The target was a TfoX N-terminal domain-containing protein from Promicromonospora.

Target sequence: MAYDLALADEIRSVLDGEPELTERRMFGGLAFLVNGHLAVGVRGSGIIVRVGADAAEELVRTTAATRAMMGARVMTGWLDVGADSLGTEAELSAWVRRGVGYARSLPPK

Starting minibinder sequence: SPPTLEEIKEYFTEQLKKIEDMIKNGASKEEVLKALYNLQNHFETVFYIALSDDDEDDPEFGKLVKYIARRFKKLVSKVKKHFSQ

Backbone model:
């Protein structure tokens, strides 16, 4: 359907106790926000993660994550992380923490 | 930099037309459903980014979101009807 419900539950587990956490249902997806900033979005069987421009450049070189795209346009600072990179709790947790870390680096909304 | 509302609308309109043309040109159900799934995923990405830039406070953003959702829902219904007959 629109997004993996089991993956969303796993992310909720990783984020248990995270202060200022909210969820927002979007067009076919689910967003997790920290202090009003999107940290992680669930779509299909994978996630989109906001890590910022500098981290995104590094992570594309060092992991299987790819730049989030709209057609040919690069969505700077956003990474697409496929299901193959989320197969263990440790892998998922690492990506979720990167998104939360970046969101918390921004002024609260 | 994030896409503008005009860029989002233009991209979405183009992709909807491509899927409509696929149907007219006899594309299989599997091909059309895959295209619908891919289009949905791209718009989810765009909406997440727009939220990050606070575009959701813009009345024009709200109008665009409603427009896209209606157009997509209509296309899904058209596809289901086409392949059900």
């Amino acid at each position: 359907m629109a997004y993996d419900l089991a993956l969303a539950d796993e992310i909720r587990s990783v984020l248990d106790g995270e202060p200022e956490l909210t969820e927002r249902r979007m067009f076919g997806g689910l967003a997790f926000l920290v202090n009003g900033h999107l940290a992680v979005g669930v779509r299909g069987s994978g996630i989109i993660v906001r890590v910022g421009a500098d981290a995104a450049e590094e992570l594309v070189r060092t992991t299987a994550a790819t730049r989030a795209m709209m057609g040919a346009r690069v969505m700077t600072g956003w990474l697409d992380v496929g299901a193959d990179s989320l197969g263990t709790e440790a892998e998922l947790s690492a990506w979720v923490r990167r998104g939360v870390g970046y969101a918390r680096s921004l002024p609260p909304k | 930099s994030p896409p503008t509302l005009e860029e989002i609308k233009e991209y979405f309109t183009e992709q909807l037309k491509k899927i409509e043309d696929m149907i007219k040109n006899g594309a299989s159900k599997e091909e059309v459903l895959k295209a619908l799934y891919n289009l949905q995923n791209h718009f989810e990405t765009v909406f997440y980014i727009a939220l990050s830039d606070d575009d959701e406070d813009d009345p024009e953003f709200g109008k665009l979101v409603k427009y896209i959702a209606r157009r997509f829902k209509k296309l899904v219904s058209k596809v289901k009807k086409h392949f059900s007959q």

Every structure and outcome here reflects a computed view of the interface, and none was measured in a laboratory.

The first step was H42L, in the binder's second helix, where the histidine only grazed the target's M69. The predicted effect was neutral, so the starting design remained the parent, the best design so far and the basis for the next swap. Leucine lay at the fringe of the target's M69 and M70, probably too loosely to bury much surface, while binder Q40 gained contact with the target's M1.

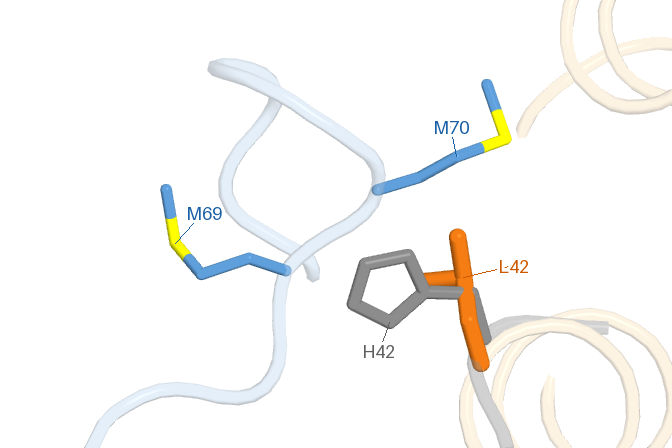
H42L is shown with the old side chain in gray, the new one in orange and the target's M69 and M70 in blue. Throughout, dashed lines are the polar contacts of just the one model drawn; some don't hold up in repeat predictions, and the text doesn't count them.

One turn along the same helix, V46F replaced a valine that rested against the target's M70. The prediction hardly moved, and valine stayed. Phenylalanine met the same methionine and nothing more, which suggested that the larger ring had found no additional surface to cover.

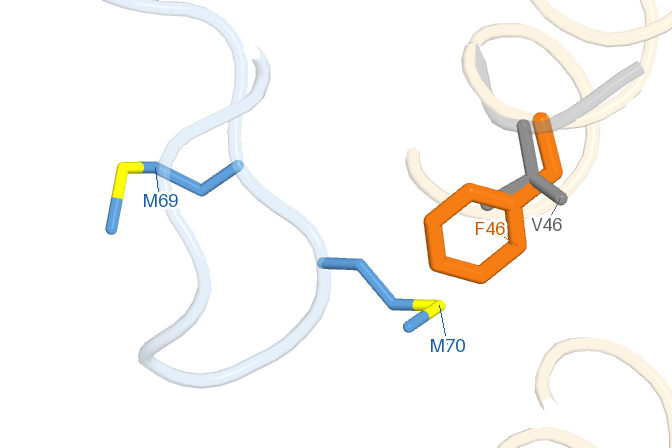
V46F is shown beside the target's M69 and M70.

Y48A removed a second-helix tyrosine that lay among the target's M26, L30, A31, L38, G41 and I48 and hydrogen-bonded to the backbone of its L30 and V42. The predicted effect was positive, and this variant became the parent. Alanine retained only M26, while binder Q40 reached the target's M1 and the backbone of binder S52 bonded to its K109. The contacts alone did not explain the gain. Possibly the tyrosine had fitted this largely nonpolar patch of strands only at some cost in strain or in burying its hydroxyl.

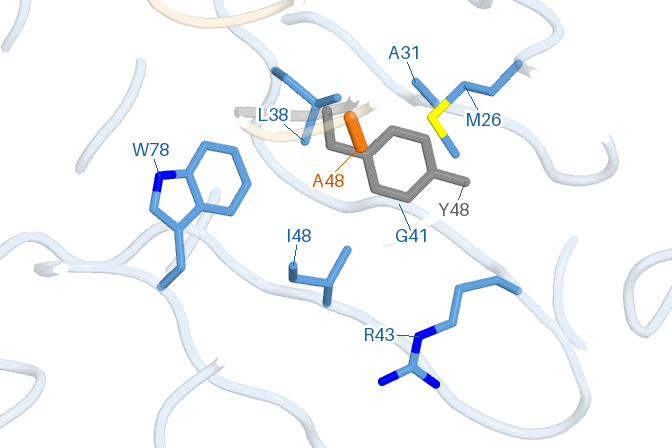
Y48A is shown among target residues including M26, A31, L38, G41 and I48.

In the first helix, E7Q took the charge off a glutamate that formed a salt bridge with the target's R73. This made no appreciable difference to the prediction and was not kept. Glutamine merely brushed the target's M70 and R73. The bridge was apparently worth little, as is common when water competes for both charges.

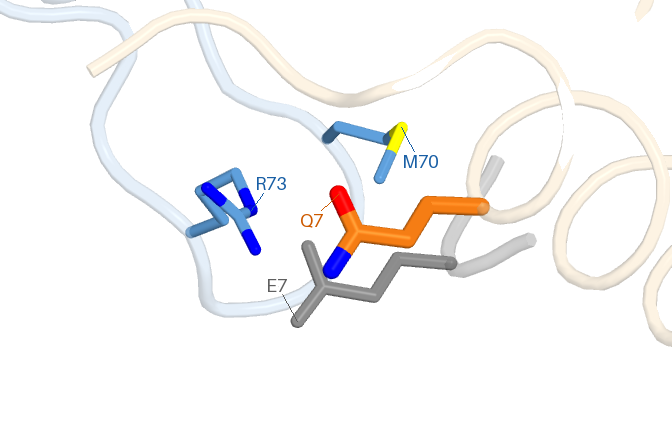
E7Q is shown with the target's M70 and R73.

Y67D changed a third-helix tyrosine that had no lasting contact with the target. Its predicted effect was neutral, and the parent stood. Aspartate also stayed clear of the target, the likely reason it mattered little, although binder Y11 lost a hydrogen bond to the backbone of the target's G71.

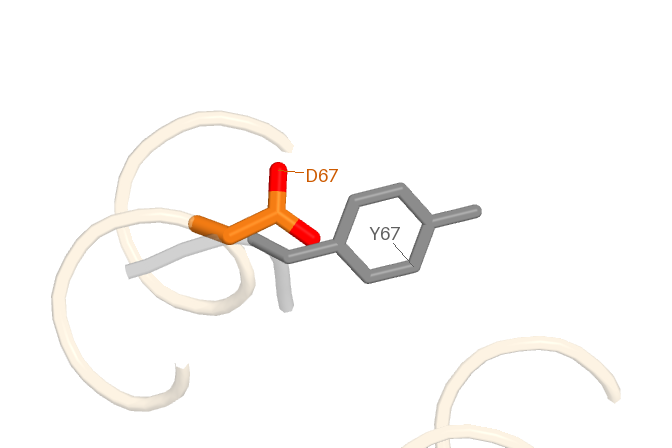
Y67D is shown with no target residue near enough to draw.

Next came E44F, in the second helix. The glutamate lay against the target's F27, G28 and R43 and hydrogen-bonded to the backbone of its G28 and G29. The predicted effect was strongly positive, and the swap was carried forward. The ring settled among the target's M26, G29, L30, A31, G41, R43 and I48, covering much of the patch that binder Y48 had vacated. Binder N41, F47 and S52 also gained contacts with the target's R43, F27 and R50, respectively, while binder Q40 and I49 left its M1 and I48. Glycine and alanine leave room on a strand surface, and a flat, nonpolar ring probably filled that room well.

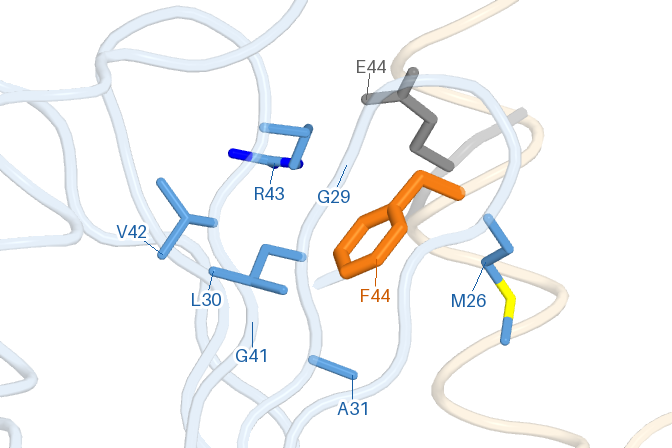
E44F is shown with the target's M26, G29, L30, A31, G41, V42 and R43.

The neighbouring swap F43Q replaced a phenylalanine that leaned on the target's F27. Here the predicted effect was positive, giving a new parent. Glutamine kept the contact with F27, so the contacts offered no clear explanation. One possibility was that a flexible, polar side chain suited the edge of this target loop better than a bulky ring.

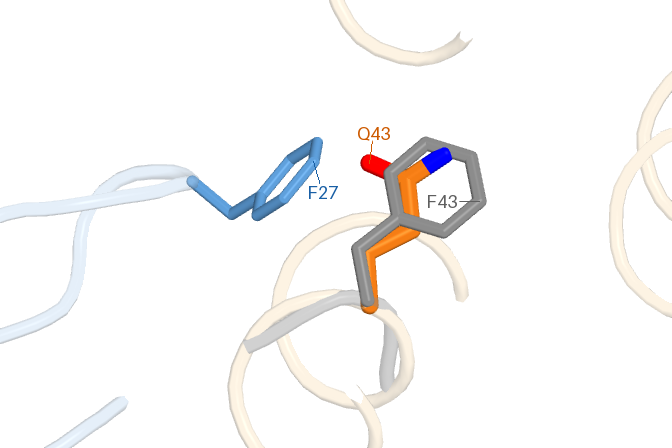
F43Q is shown next to the target's F27.

I49L exchanged a second-helix isoleucine, seated against the target's M75 and W78, for its isomer. The predicted effect was negative, and isoleucine was retained. Leucine touched the same residues, and binder L51 even gained contact with the target's M26. Nothing in these contacts accounted for the loss, which may have reflected a subtle difference in fit.

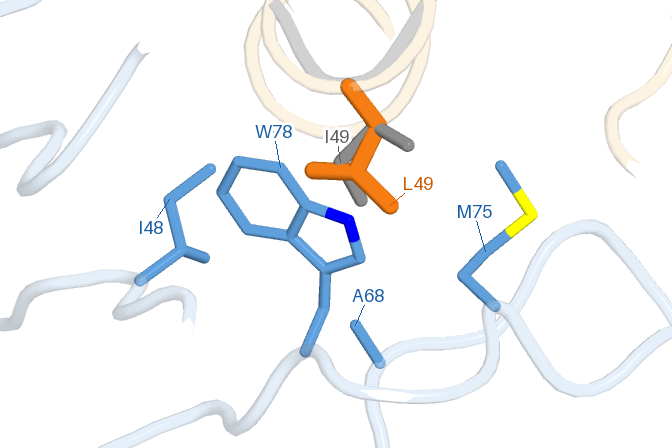
I49L is shown with the target's I48, A68, M75 and W78.

In the same helix, T45I altered a threonine that hydrogen-bonded to the target's R43 and touched its I48. The outcome was essentially unchanged, as was the parent. Isoleucine lay against both residues without the hydrogen bond, and binder S52 gained a bond to the backbone of the target's L38. Added nonpolar contact may have offset the lost polar one.

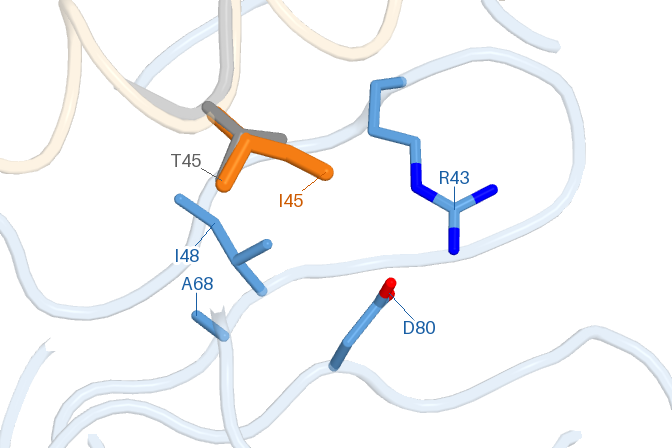
T45I is shown with the target's R43, I48, A68 and D80.

Earlier in that helix, Y37E replaced a tyrosine that skimmed the target's M1, G44 and S45. With a neutral predicted effect, the swap was set aside. Glutamate made no persistent contact, which implied that the ring's glancing touches had contributed little.

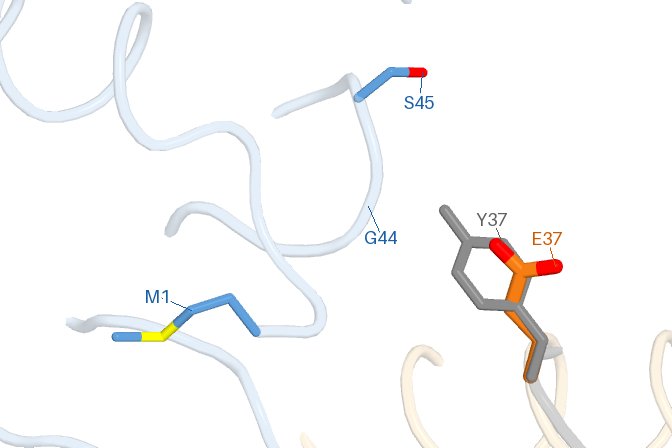
Y37E is shown near the target's M1, G44 and S45.

D54N fell in the loop after the second helix, where the aspartate's backbone hydrogen-bonded to the target's K109. The prediction stayed level, and the parent was kept. Asparagine only just reached K109. The backbone of binder L51 bonded to that lysine and binder A69 met the target's F27, while binder S52 lost its bonds to the target's R50 and K109. These gains and losses may have cancelled.

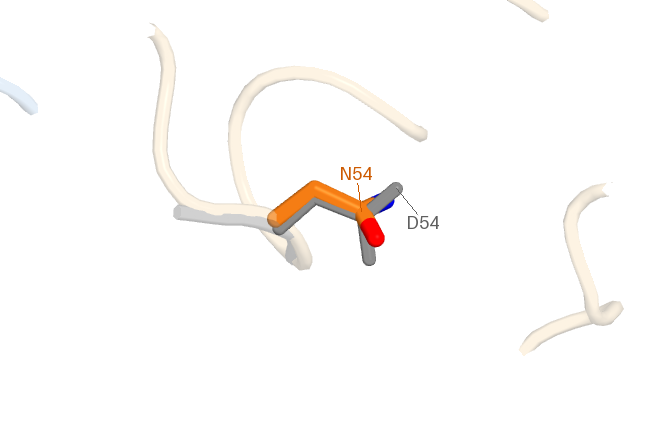
D54N is shown with no target residue in drawing range.

D54V+G62N paired a swap at that same aspartate, with its backbone bond to the target's K109, and one at a third-helix glycine that had no stable target contact. Together they had a positive predicted effect, and both entered the parent. Valine preserved the backbone bond, and asparagine hydrogen-bonded to the target's R24. Among other shifts, binder N41 bonded to the backbone of the target's G44 and binder F47 reached its M26, while binder L51 left its R24 and bonded to its K109. An amide is a reasonable partner for arginine, but neither swap was tried alone, so the gain belonged to the pair.

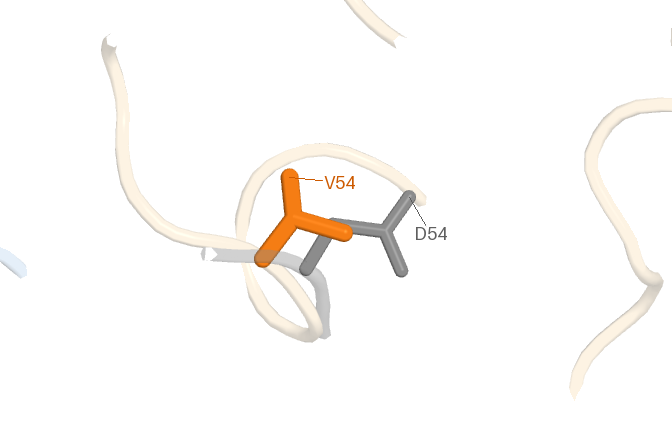
D54V, from D54V+G62N, is shown with no target residue close enough to draw.

I49R returned to the isoleucine lying against the target's M75 and W78. The predicted effect was neutral, and the swap was not adopted. Arginine kept both partners, while binder T45 gained contact with M75 and binder P3 lost it. Its long aliphatic stem may have stood in for isoleucine. Since arginine was tolerated where leucine was not, neither hydrophobicity nor branching near the backbone explained this position's preferences.

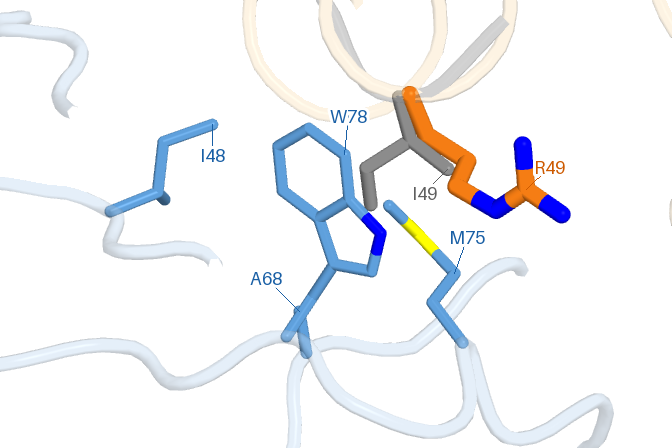
I49R is shown with the target's I48, A68, M75 and W78.

H42S shortened the histidine that hovered at the edge of the target's M69, M70 and G71. No real change in the prediction followed, and histidine stayed. Serine had no regular target partner, although the backbones of binder S1 and P2 bonded to the target's R73 and binder S52 to the backbone of its L38. Position 42 appeared to bear little of the interface.

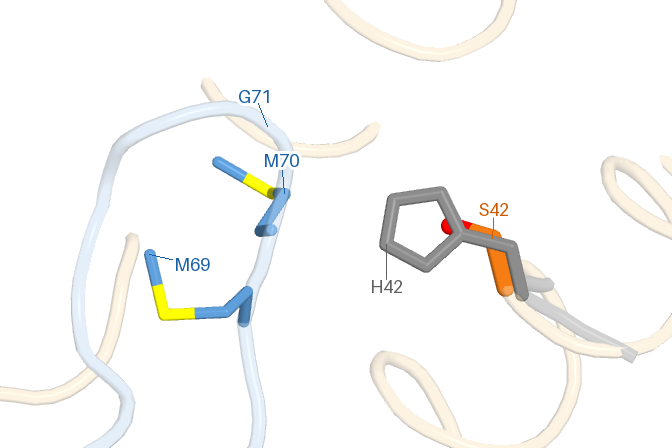
H42S is shown beside the target's M69, M70 and G71.

Next door, N41L replaced an asparagine that lay along the target's R43 and hydrogen-bonded to the backbone of its G44. The predicted effect was negligible, leaving the parent as it was. Leucine held on to R43 but could not make the hydrogen bond, and the backbone of binder S52 bonded to the target's K109. The link to G44 seemed dispensable.

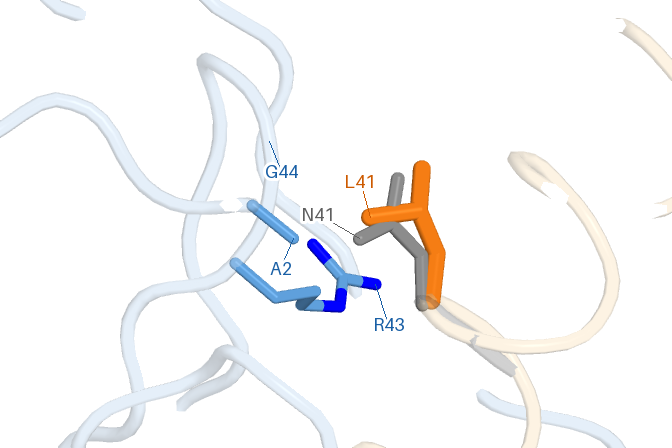
N41L is shown with the target's A2, R43 and G44.

H42E+Q43M changed both the histidine bordering the target's M69, M70 and G71 and the glutamine resting on its F27. The pair came out level with the parent and was dropped. Glutamate hydrogen-bonded to the backbone of G71, methionine stayed against F27, and binder N41 lost its bond to the target's G44, among other small shifts. Both positions seemed to accept varied chemistry, though opposing effects could not be excluded.

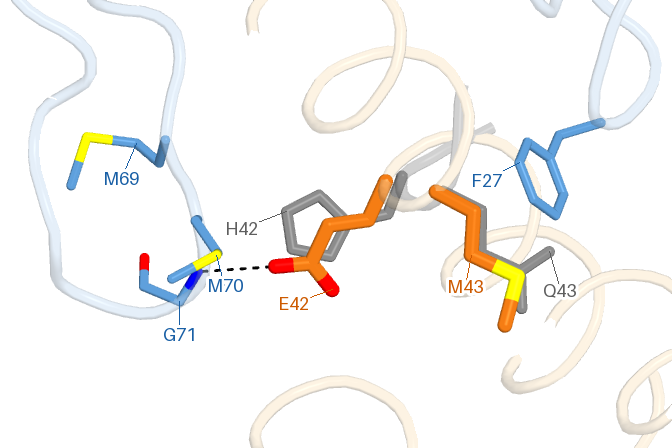
H42E+Q43M is shown with the target's F27, M69, M70 and G71.

At the end of the second helix, S52D put a charge in place of a serine that touched the target's W78. The predicted effect was neutral, and serine remained. Aspartate formed a salt bridge with the target's R50 and hydrogen bonds to its H37 and the backbone of its L38, and bonded through its own backbone to the target's K109. The cost of stripping water from a carboxylate may have consumed what this network offered.

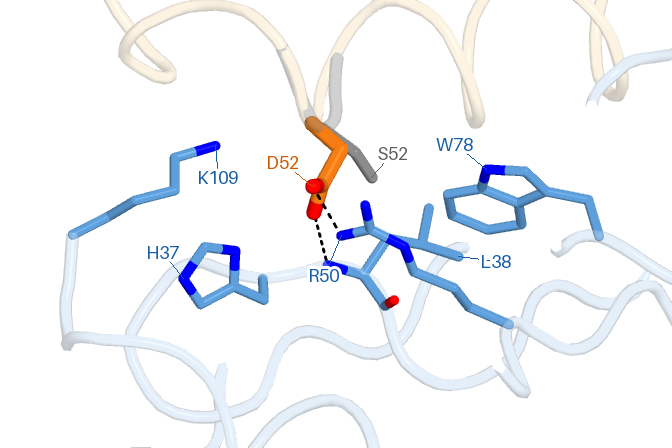
S52D is shown among the target's H37, L38, R50, W78 and K109.

In the third helix, V65E replaced a valine that sat against the target's F27. The prediction was much the same, so the parent was retained. Glutamate touched the target's M26 and F27 and formed a salt bridge with its R24, which binder L51 and F61 now also contacted. The charge pair probably did little more than repay the cost of bringing a charge next to nonpolar side chains.

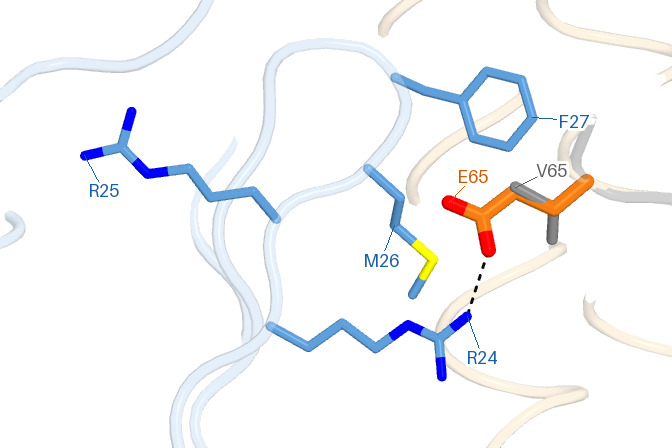
V65E is shown with the target's R24, R25, M26 and F27.

F44I+A69V changed the phenylalanine lying among the target's M26, G29, L30, A31, G41, R43 and I48, along with a third-helix alanine that grazed its F27. The predicted effect was strongly negative, and neither swap was kept. Isoleucine reached only G29 and R43. Valine made firmer contact with F27, while binder I68 lost its hold on that ring. The shorter isoleucine most likely left the strand patch unfilled, although crowding by valine could have contributed, since the swaps were not separated.

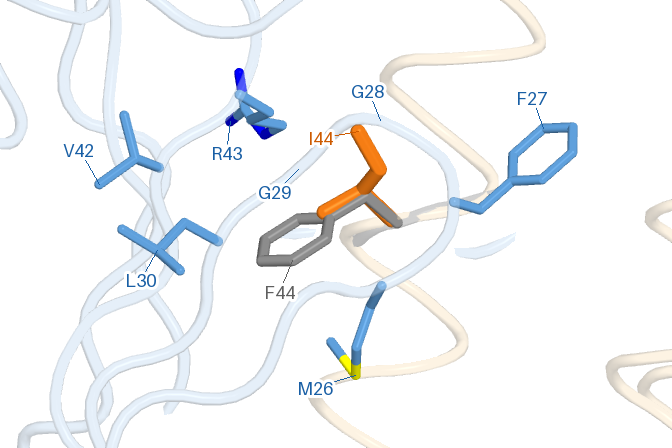
F44I, from F44I+A69V, is shown with the target's M26, F27, G28, G29, L30, V42 and R43.

The best design overall was the parent established by D54V+G62N, which differed from the start by F43Q+E44F+Y48A+D54V+G62N. The combined predicted effect was strongly positive, and the interface was modelled with confidence.

Final sequence: SPPTLEEIKEYFTEQLKKIEDMIKNGASKEEVLKALYNLQNHQFTVFAIALSDVDEDDPEFNKLVKYIARRFKKLVSKVKKHFSQ

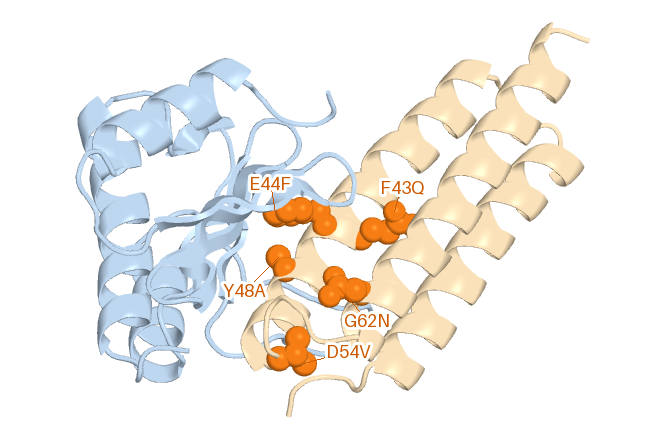
The final complex is shown with the target in pale blue, the binder in pale orange and the side chains that differ from the start as orange spheres.

Above all, the predictions favored a binder helix that laid an aromatic ring on the target's strands around M26, G29, L30, A31, G41 and I48. Phenylalanine at binder position 44 did this, with a small alanine at 48 probably leaving it room. Around that centre, binder F47, V65 and I68 gave the target's F27 nonpolar company, binder V46 covered its M70, and binder I49 met its M75 and W78. Glutamine was preferred to phenylalanine at binder position 43, and valine at 54 was favored jointly with an asparagine at 62 that reached the target's R24.

In the binder, the predictions disfavored tyrosine at 48, glutamate at 44, leucine at 49, and isoleucine at 44 combined with valine at 69. They were largely indifferent to the swaps tried at binder positions 7, 37, 41, 42, 45, 46 and 67, and new salt bridges from 52 or 65 brought no clear benefit. For this target, predicted binding appeared to depend more on placing one ring well than on adding charge pairs around it.